A minibinder for a universal stress protein from Bacillales

The starting design was an 89-residue minibinder that laid three of its strands against a helix and nearby loops of its target, a universal stress protein from Bacillales. All structures and binding effects described here were predicted by computation, and none was measured in an experiment.

Target sequence: MANHYQNIVVAVDGSEISELAFKKSIDIAKRNIGSTLHIIHVIDTSFSTSFDMLYDNMVELVRKHGEVLLDRYELEAKEAGIPAINKILTKGTPKTILARKLSEHAPADIIICGATGSNAVEQMFMGSTTEAIVRHATCDVLIVRTPVK

Starting binder sequence: HDDDFPDFDFDDDDEIFADFVSRDPETGWFTLLILVVRDGRRLFFLVRFRPGGDEVELIGPRPERSRRRFRRLKRRRRAAVLAALRAAV

This is the structural model for those sequences.
Amino acid sequence: MANHYQNIVVAVDGSEISELAFKKSIDIAKRNIGSTLHIIHVIDTSFSTSFDMLYDNMVELVRKHGEVLLDRYELEAKEAGIPAINKILTKGTPKTILARKLSEHAPADIIICGATGSNAVEQMFMGSTTEAIVRHATCDVLIVRTPVK
Amino acid sequence: HDDDFPDFDFDDDDEIFADFVSRDPETGWFTLLILVVRDGRRLFFLVRFRPGGDEVELIGPRPERSRRRFRRLKRRRRAAVLAALRAAV
Repeated sequence: MANHYQNIVVAVDGSEISELAFKKSIDIAKRNIGSTLHIIHVIDTSFSTSFDMLYDNMVELVRKHGEVLLDRYELEAKEAGIPAINKILTKGTPKTILARKLSEHAPADIIICGATGSNAVEQMFMGSTTEAIVRHATCDVLIVRTPVK
Repeated sequence: HDDDFPDFDFDDDDEIFADFVSRDPETGWFTLLILVVRDGRRLFFLVRFRPGGDEVELIGPRPERSRRRFRRLKRRRRAAVLAALRAAV
């Protein structure tokens, strides 16, 4: 018997590596007929700026971007033939949400994520969020890397 | 290779968003916050905007690096900046 994933979660943040993770999640969803693809984006609102009095405006702008990002991925998944898609936009610390509290946002048989995040210095370093997911996840974890030369 | 290019240069892949902050009733100028996103990285600009003449002025951040970045944004993405500002007012 092959493994069957009913609920496939992919974490996206607008980075090139999360784009690769998303494309991988499409491939996996196609192999798991009847599955739901959950596309999650965590709004990280830790801003270091002289605009502290504009905090609510900054959060709203990041939310607007997150909505556009998820809408684009949803459309791409639909065009690839994925019939069951769920978009999840939530606010918090990505490490906490994705590594420790994922079940509060989506059922997950597998979580698919990039090896690094948008703030990574080198593509070969594992980001702190991804490390926390591997350490604390209670489901299967697939880590997507950029191809090595 | 030494280069005067900025740390961050804008292109068509950059996503631009704006949000209303306030309006000065005496002058009619709007204050807005602009977000520019590239590859998950964020830049914020606080601006004044007058839609009648498509006038946009940087209020912050004040350091010269940020002023140079905003000038490049206006040069490279003027139509996108104005569209975002008009949609937000």

At the center, the binder's Leu33, Leu35, Phe44 and Leu46 covered a hydrophobic patch formed by the target's Phe47, Phe51, Leu54, Met58, Leu61 and Val62. Around it, binder Glu15, Phe17 and Asp19 lay along the helix, while Asp39 and Arg42 hydrogen-bonded to the target's backbone. Each candidate was made from, and compared with, the best design so far, called the template.

1. With A18L, D19E and L35F, the binder was predicted to hold the target far more loosely. In the template, Asp19 made a hydrogen bond to target Asn57 and a salt bridge to Lys64, Leu35 rested on target Leu61 and Val62, and Ala18 only grazed the helix. The candidate had no reliable pose. Larger side chains may have crowded the helix, though no single replacement could be blamed.

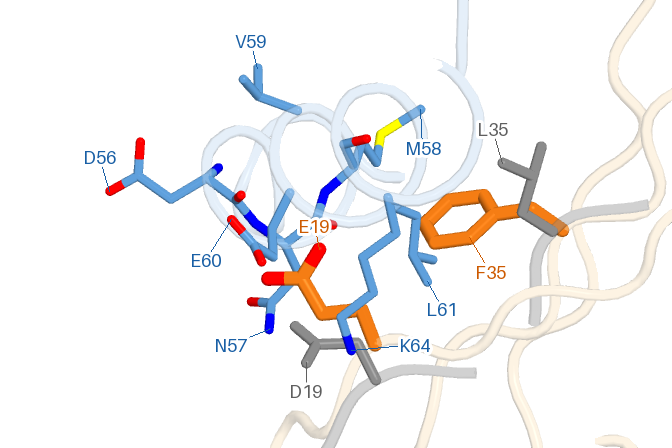
D19E and L35F laid onto the template's pose near target Asn57, Leu61 and Lys64, with old side chains gray, new ones orange and target residues blue. Here and below, any dashes link polar atoms that lie close in one sampled model; the discussion ignores those that don't recur across predictions.

2. Adding V37K and G60V was expected to make binding much weaker. Val37 had sat against target His65, and Gly60 had brushed target Phe51. The new contacts could not be placed with confidence. A long, charged lysine may have suited that spot less well than a compact valine.

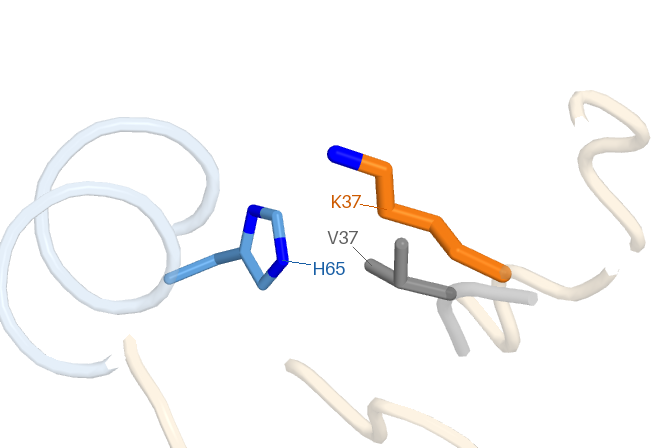
V37K overlaid on the template's pose beside target His65.

3. F17H, L33W and L46W probably impaired binding severely. Phe17 had covered target Lys64, His65 and Val68, while both leucines met target Phe51. No dependable complex emerged. Tryptophan is hydrophobic too, but its broad rings may not have fitted where the leucines did.

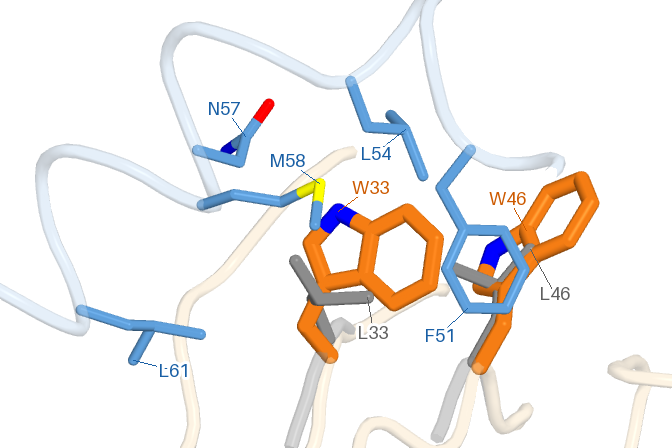
L33W and L46W on the template's pose, with target Phe51, Leu54, Met58 and Leu61.

4. The F20I and G60E candidate's engagement with the target likely intensified. Ile20 kept the hydrogen bond to target Asn57, which ran through the backbone. Glu60 settled against target Phe51, which glycine had hardly reached. That added cover may have outweighed the loss of Asp19's hydrogen bond to target Asn57 and of Leu46's contact with Phe51, although neither replacement was tested alone. Both were carried forward in the new template.

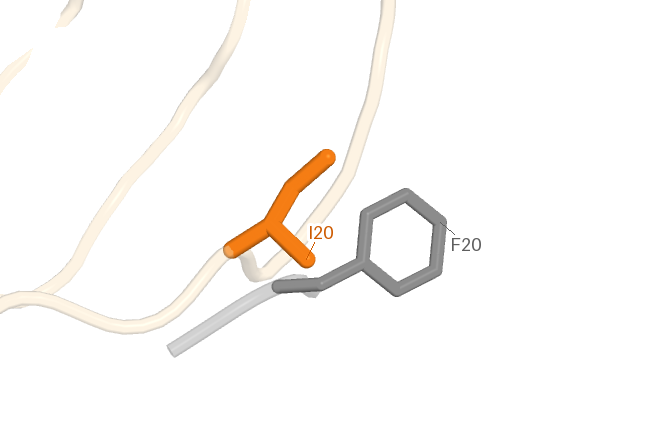
F20I, with no target residue close enough to be drawn.

5. With E15L, D39N and L46A, the modelled hold on the target was looser. In this template, Glu15 had a hydrogen bond to target His65 and a salt bridge to Arg72, and leucine could make neither. Asn39 kept the bond to target Glu16's backbone, while Ala46 touched target Phe51 instead of Leu54. The lost polar pairings were a plausible cause.

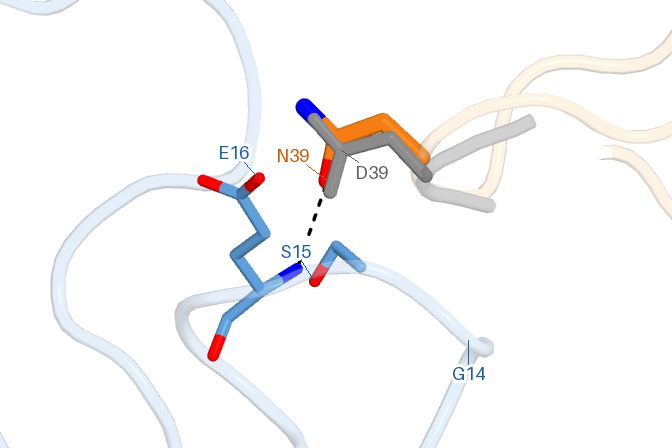
D39N beside target Gly14, Ser15 and Glu16.

6. Introducing D2T, R41M and R42L was predicted to weaken binding greatly. Asp2 and Arg41 had little to do with the target, but Arg42 hydrogen-bonded to the backbone of target Asp44 and lay against Phe47 and Val62. Leucine's side chain cannot donate that bond, which may help explain why no convincing pose was found.

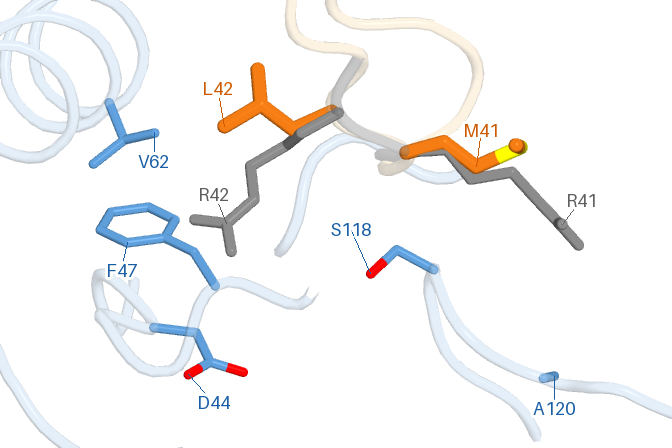
R42L and R41M on the template's pose, with target Asp44, Phe47, Val62 and Ser118.

7. L33G, V37R and F44L probably did great harm to binding. Leu33 and Phe44 had jointly covered target Phe51, Met58 and Leu61, and Val37 had met target His65. The candidate's placement was uncertain. Removing one central side chain and shrinking another presumably hollowed out the hydrophobic center.

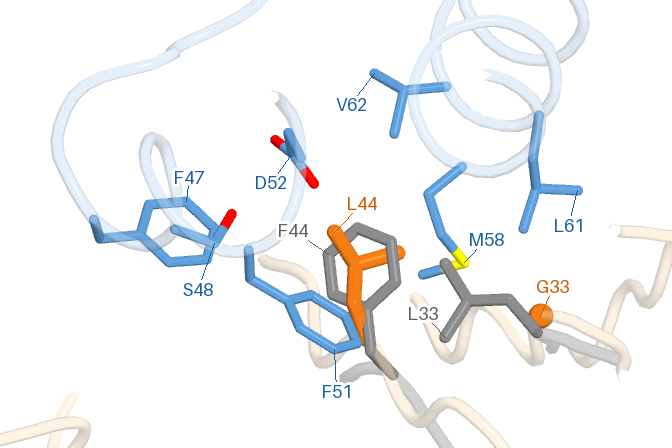
F44L and L33G near target Phe47, Phe51, Met58 and Leu61.

8. With F17Y, L35S and R41L, engagement likely faded sharply. Phe17 had lain along the target helix, Leu35 against its Leu61 and Val62, and Arg41 at the fringe. No trustworthy arrangement was obtained. A small, polar serine would be poor cover for those hydrophobic target residues, though tyrosine's added hydroxyl could also have mattered.

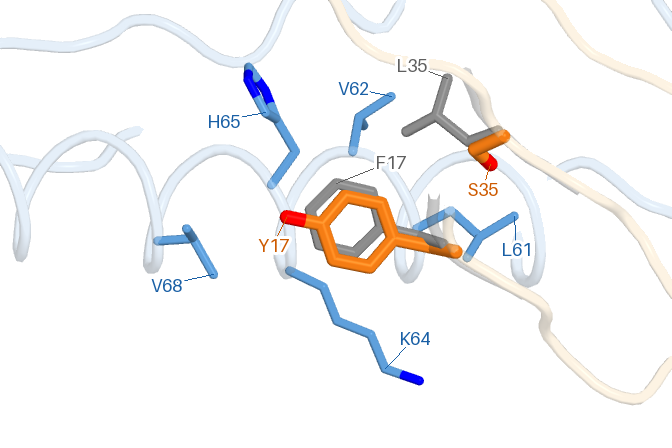
F17Y and L35S on the template's pose, with target Leu61, Val62, Lys64, His65 and Val68.

9. Carrying A18V, G40L and P61A, the binder was predicted to bind about as tightly as the template. Val18 gained a backbone hydrogen bond to target Lys64, and Leu40 leaned on target Gly14 and Ser15. However, Ala61 largely gave up proline's contact with target Phe51, Asp19 lost its salt bridge, and Asp39 lost its hydrogen bond. Gains and losses seemed to cancel, and the template stayed.

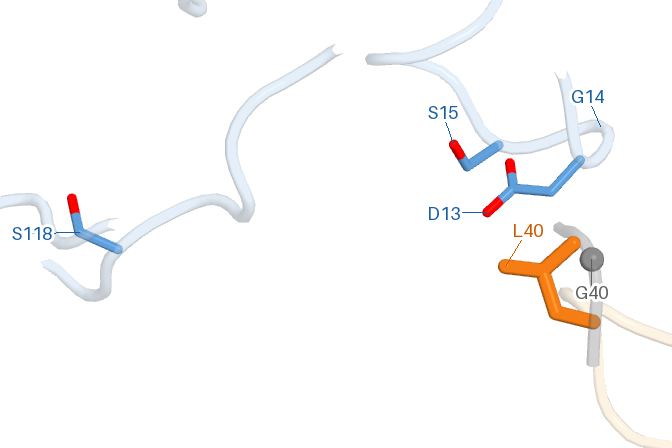
G40L beside target Asp13, Gly14, Ser15 and Ser118.

10. Adding F17M, D39N and P63D was expected to make binding tighter. Met17 stayed on target Lys64 and His65 but no longer reached Val68, and binder Leu35 and Leu46 picked up target His65 and Phe51, respectively. Asn39 kept the bond to target Glu16's backbone without setting a negative charge beside that glutamate, which plausibly eased repulsion. Position 63 made no lasting contact before or after. The credit could not be divided, and all three entered the template.

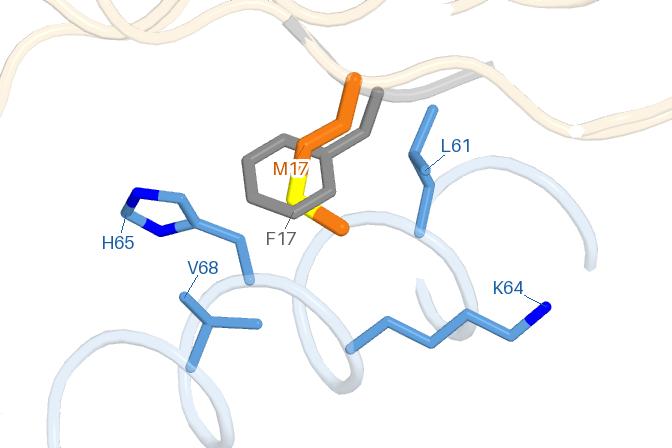
F17M near target Leu61, Lys64, His65 and Val68.

11. D19E, I34Y and N39K probably impaired binding badly. Asp19 had paired with target Lys64, Asn39 had sat at target Ser15 and Glu16, and Ile34 had scarcely met target Leu61. No reliable pose resulted. The new charges looked compatible with their target neighbors, so side-chain length or bulk may have been the difficulty.

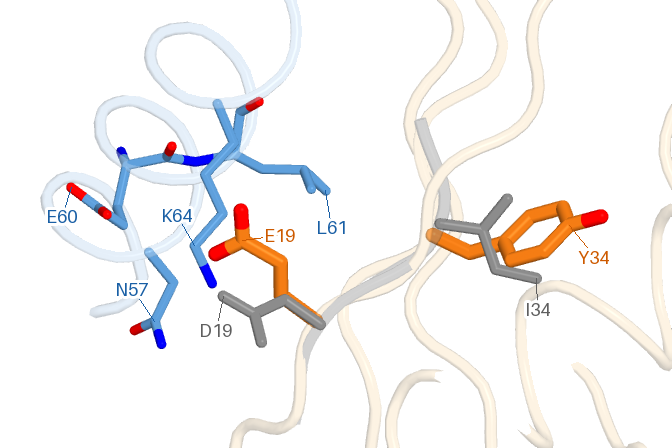
D19E and I34Y on the template's pose, with target Asn57, Glu60, Leu61 and Lys64.

12. The I20F, S22G and N39D candidate's engagement likely fell away steeply. Ile20 had only skimmed target Asn57, Ser22 had no regular partner, and the new complex was poorly defined. Asp39 would restore a negative charge near target Glu16, and glycine may have loosened the first strand. Earlier templates had accommodated both Phe20 and Asp39, so their return seemed an incomplete explanation.

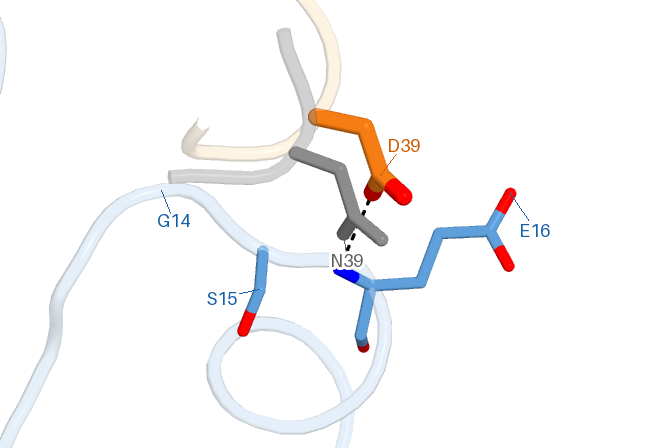
N39D with target Gly14, Ser15 and Glu16.

13. With M17H and V21I, the computed hold on the target was far looser. Met17 had rested on target Lys64 and His65, and Val21 on target Leu54. Neither new residue could be located reliably. Histidine is more polar and less pliable than methionine, and isoleucine adds a little bulk, but the contacts did not explain so large a loss.

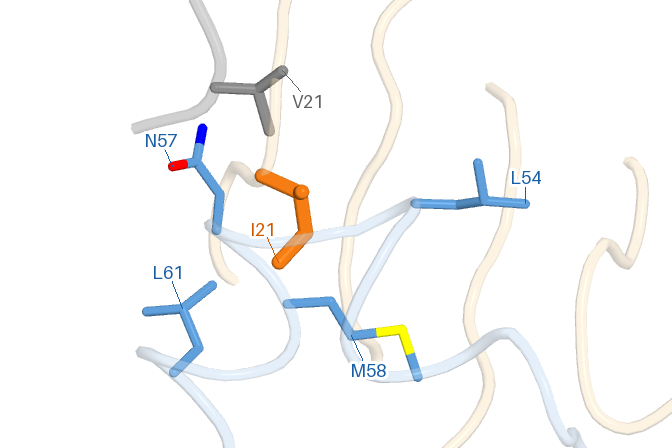
V21I near target Leu54, Asn57, Met58 and Leu61.

14. Introducing L33R and F44V was predicted to make binding much weaker. Leu33 had nestled among target Phe51, Asn57, Met58 and Leu61, and Phe44 had spanned target Phe47, Phe51, Met58 and Val62. No credible pose remained, perhaps because a charge entered the hydrophobic patch just as the aromatic ring left it.

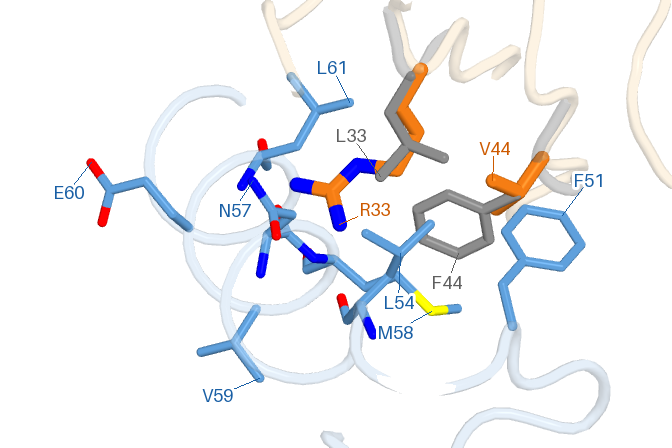
L33R and F44V on the template's pose, with target Phe51, Leu54, Met58 and Leu61.

15. N39Y and P61L probably set binding back a long way. Tyr39 lay against target Ser15 and Glu16 but lacked asparagine's hydrogen bond to the backbone. Leu61 touched target Phe51 as proline had, yet neighboring Glu60 lost its contact with that ring. The missing bond may have mattered, as may proline's role in shaping the binder's loop.

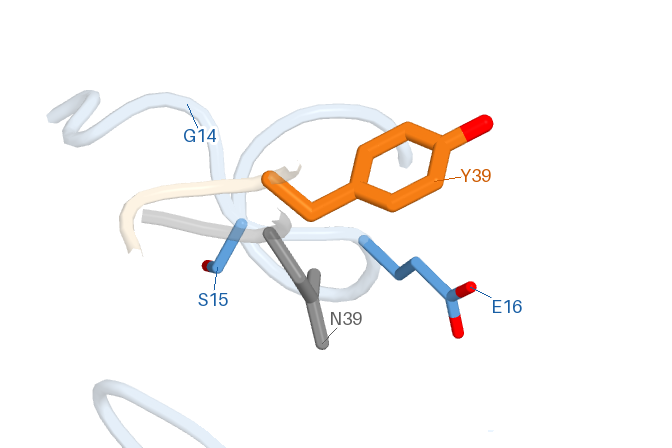
N39Y beside target Gly14, Ser15 and Glu16.

16. With M17F, L33V and E60G, engagement likely faded greatly. Phe17 regained target Val68, but Val33 reached only target Leu54 and Leu61, leaving Phe51, Asn57 and Met58, and Gly60 hardly met Phe51. Hydrogen bonds to target Asn57 returned, while Asp19's salt bridge disappeared. Since Phe17 and Gly60 had served in the starting design, the shorter Val33 was a natural suspect.

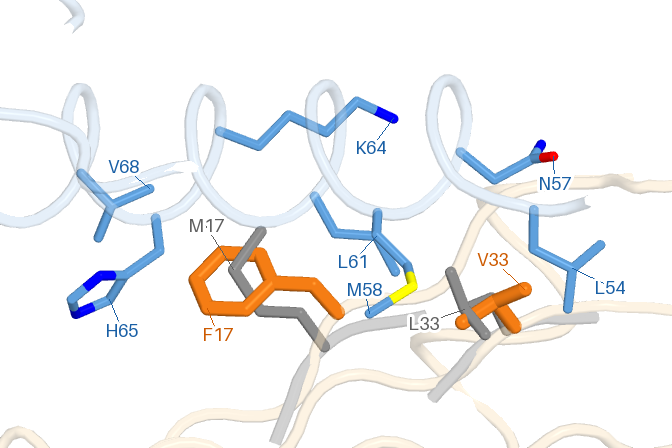
L33V and M17F near target Leu54, Met58, Leu61, His65 and Val68.

17. Bearing M17E and N39D, the binder was expected to grip the target far more loosely. Met17 had offered a nonpolar surface to target Lys64 and His65, and Asn39 a neutral partner to target Glu16. The new pose was unresolved. Two extra carboxylates may have been costly to strip of water, with Asp39 also facing a like charge.

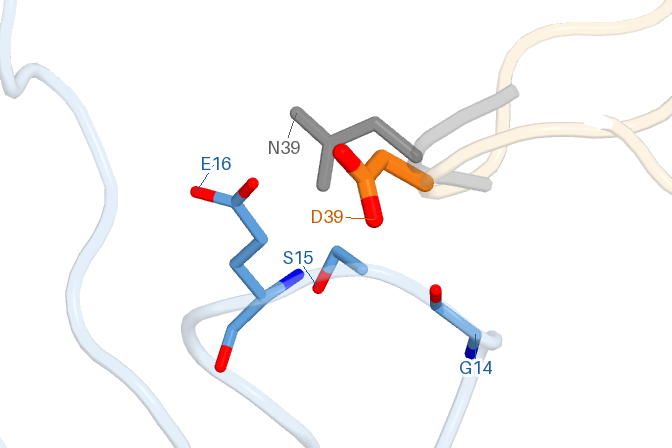
N39D overlaid on the template's pose near target Gly14, Ser15 and Glu16.

18. Adding E15D, L33E and F44L was predicted to weaken binding drastically. Glu15 had reached target His65 and Arg72, while Leu33 and Phe44 shared target Phe51 and Met58. No bound arrangement could be trusted. Burying a glutamate in the hydrophobic patch was a likely penalty, and the smaller Asp15 and Leu44 may have fallen short of their partners.

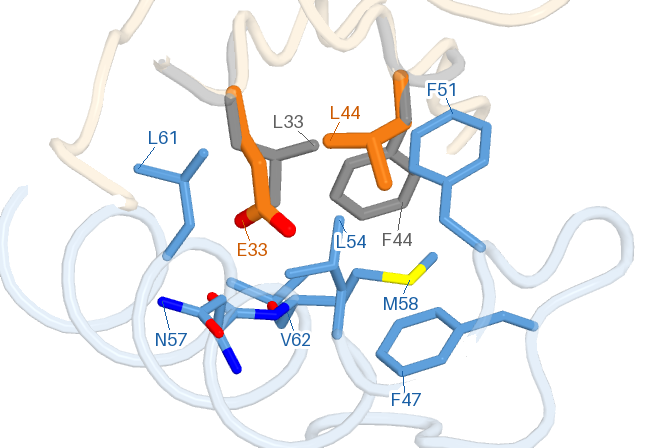
L33E and F44L on the template's pose, with target Phe47, Phe51, Met58 and Leu61.

The best design overall was candidate 10, which carried F17M, F20I, D39N, G60E and P63D. It was predicted to bind far better than the starting design, and its interface was modelled with confidence.

Final binder sequence: HDDDFPDFDFDDDDEIMADIVSRDPETGWFTLLILVVRNGRRLFFLVRFRPGGDEVELIEPRDERSRRRFRRLKRRRRAAVLAALRAAV

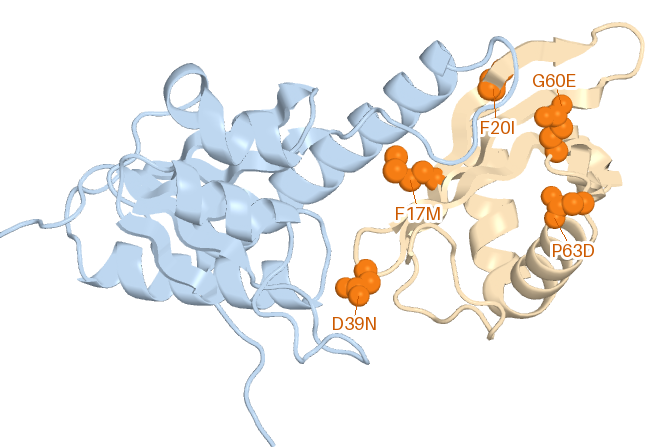
The final complex, with the target pale blue, the binder pale orange and the side chains that differ from the start as orange spheres.

So what did this target want from a binder? Replacements always came in groups, so the lessons for single positions remained inferences. Above all, the predictions favored closely fitted hydrophobic cover for target Phe47, Phe51, Leu54, Met58, Leu61 and Val62. The binder supplied it with leucines at 33, 35 and 46, an aromatic ring at 44 and valine at 21, while Glu60 and Pro61 added cover for target Phe51.

Around that center, the predictions favored acidic side chains of the existing lengths, Glu15 for target His65 and Arg72, and Asp19 for target Lys64. They favored nonpolar residues against target His65, namely Met17 and Val37. They also favored hydrogen bonds to the target's backbone, from Arg42 to Asp44 and from a neutral Asn39 to Glu16. Candidates fared poorly when they charged, shrank or greatly enlarged the central hydrophobic residues, put more polar side chains at 17 or positive ones at 37, or gave up the polar anchors at the rim.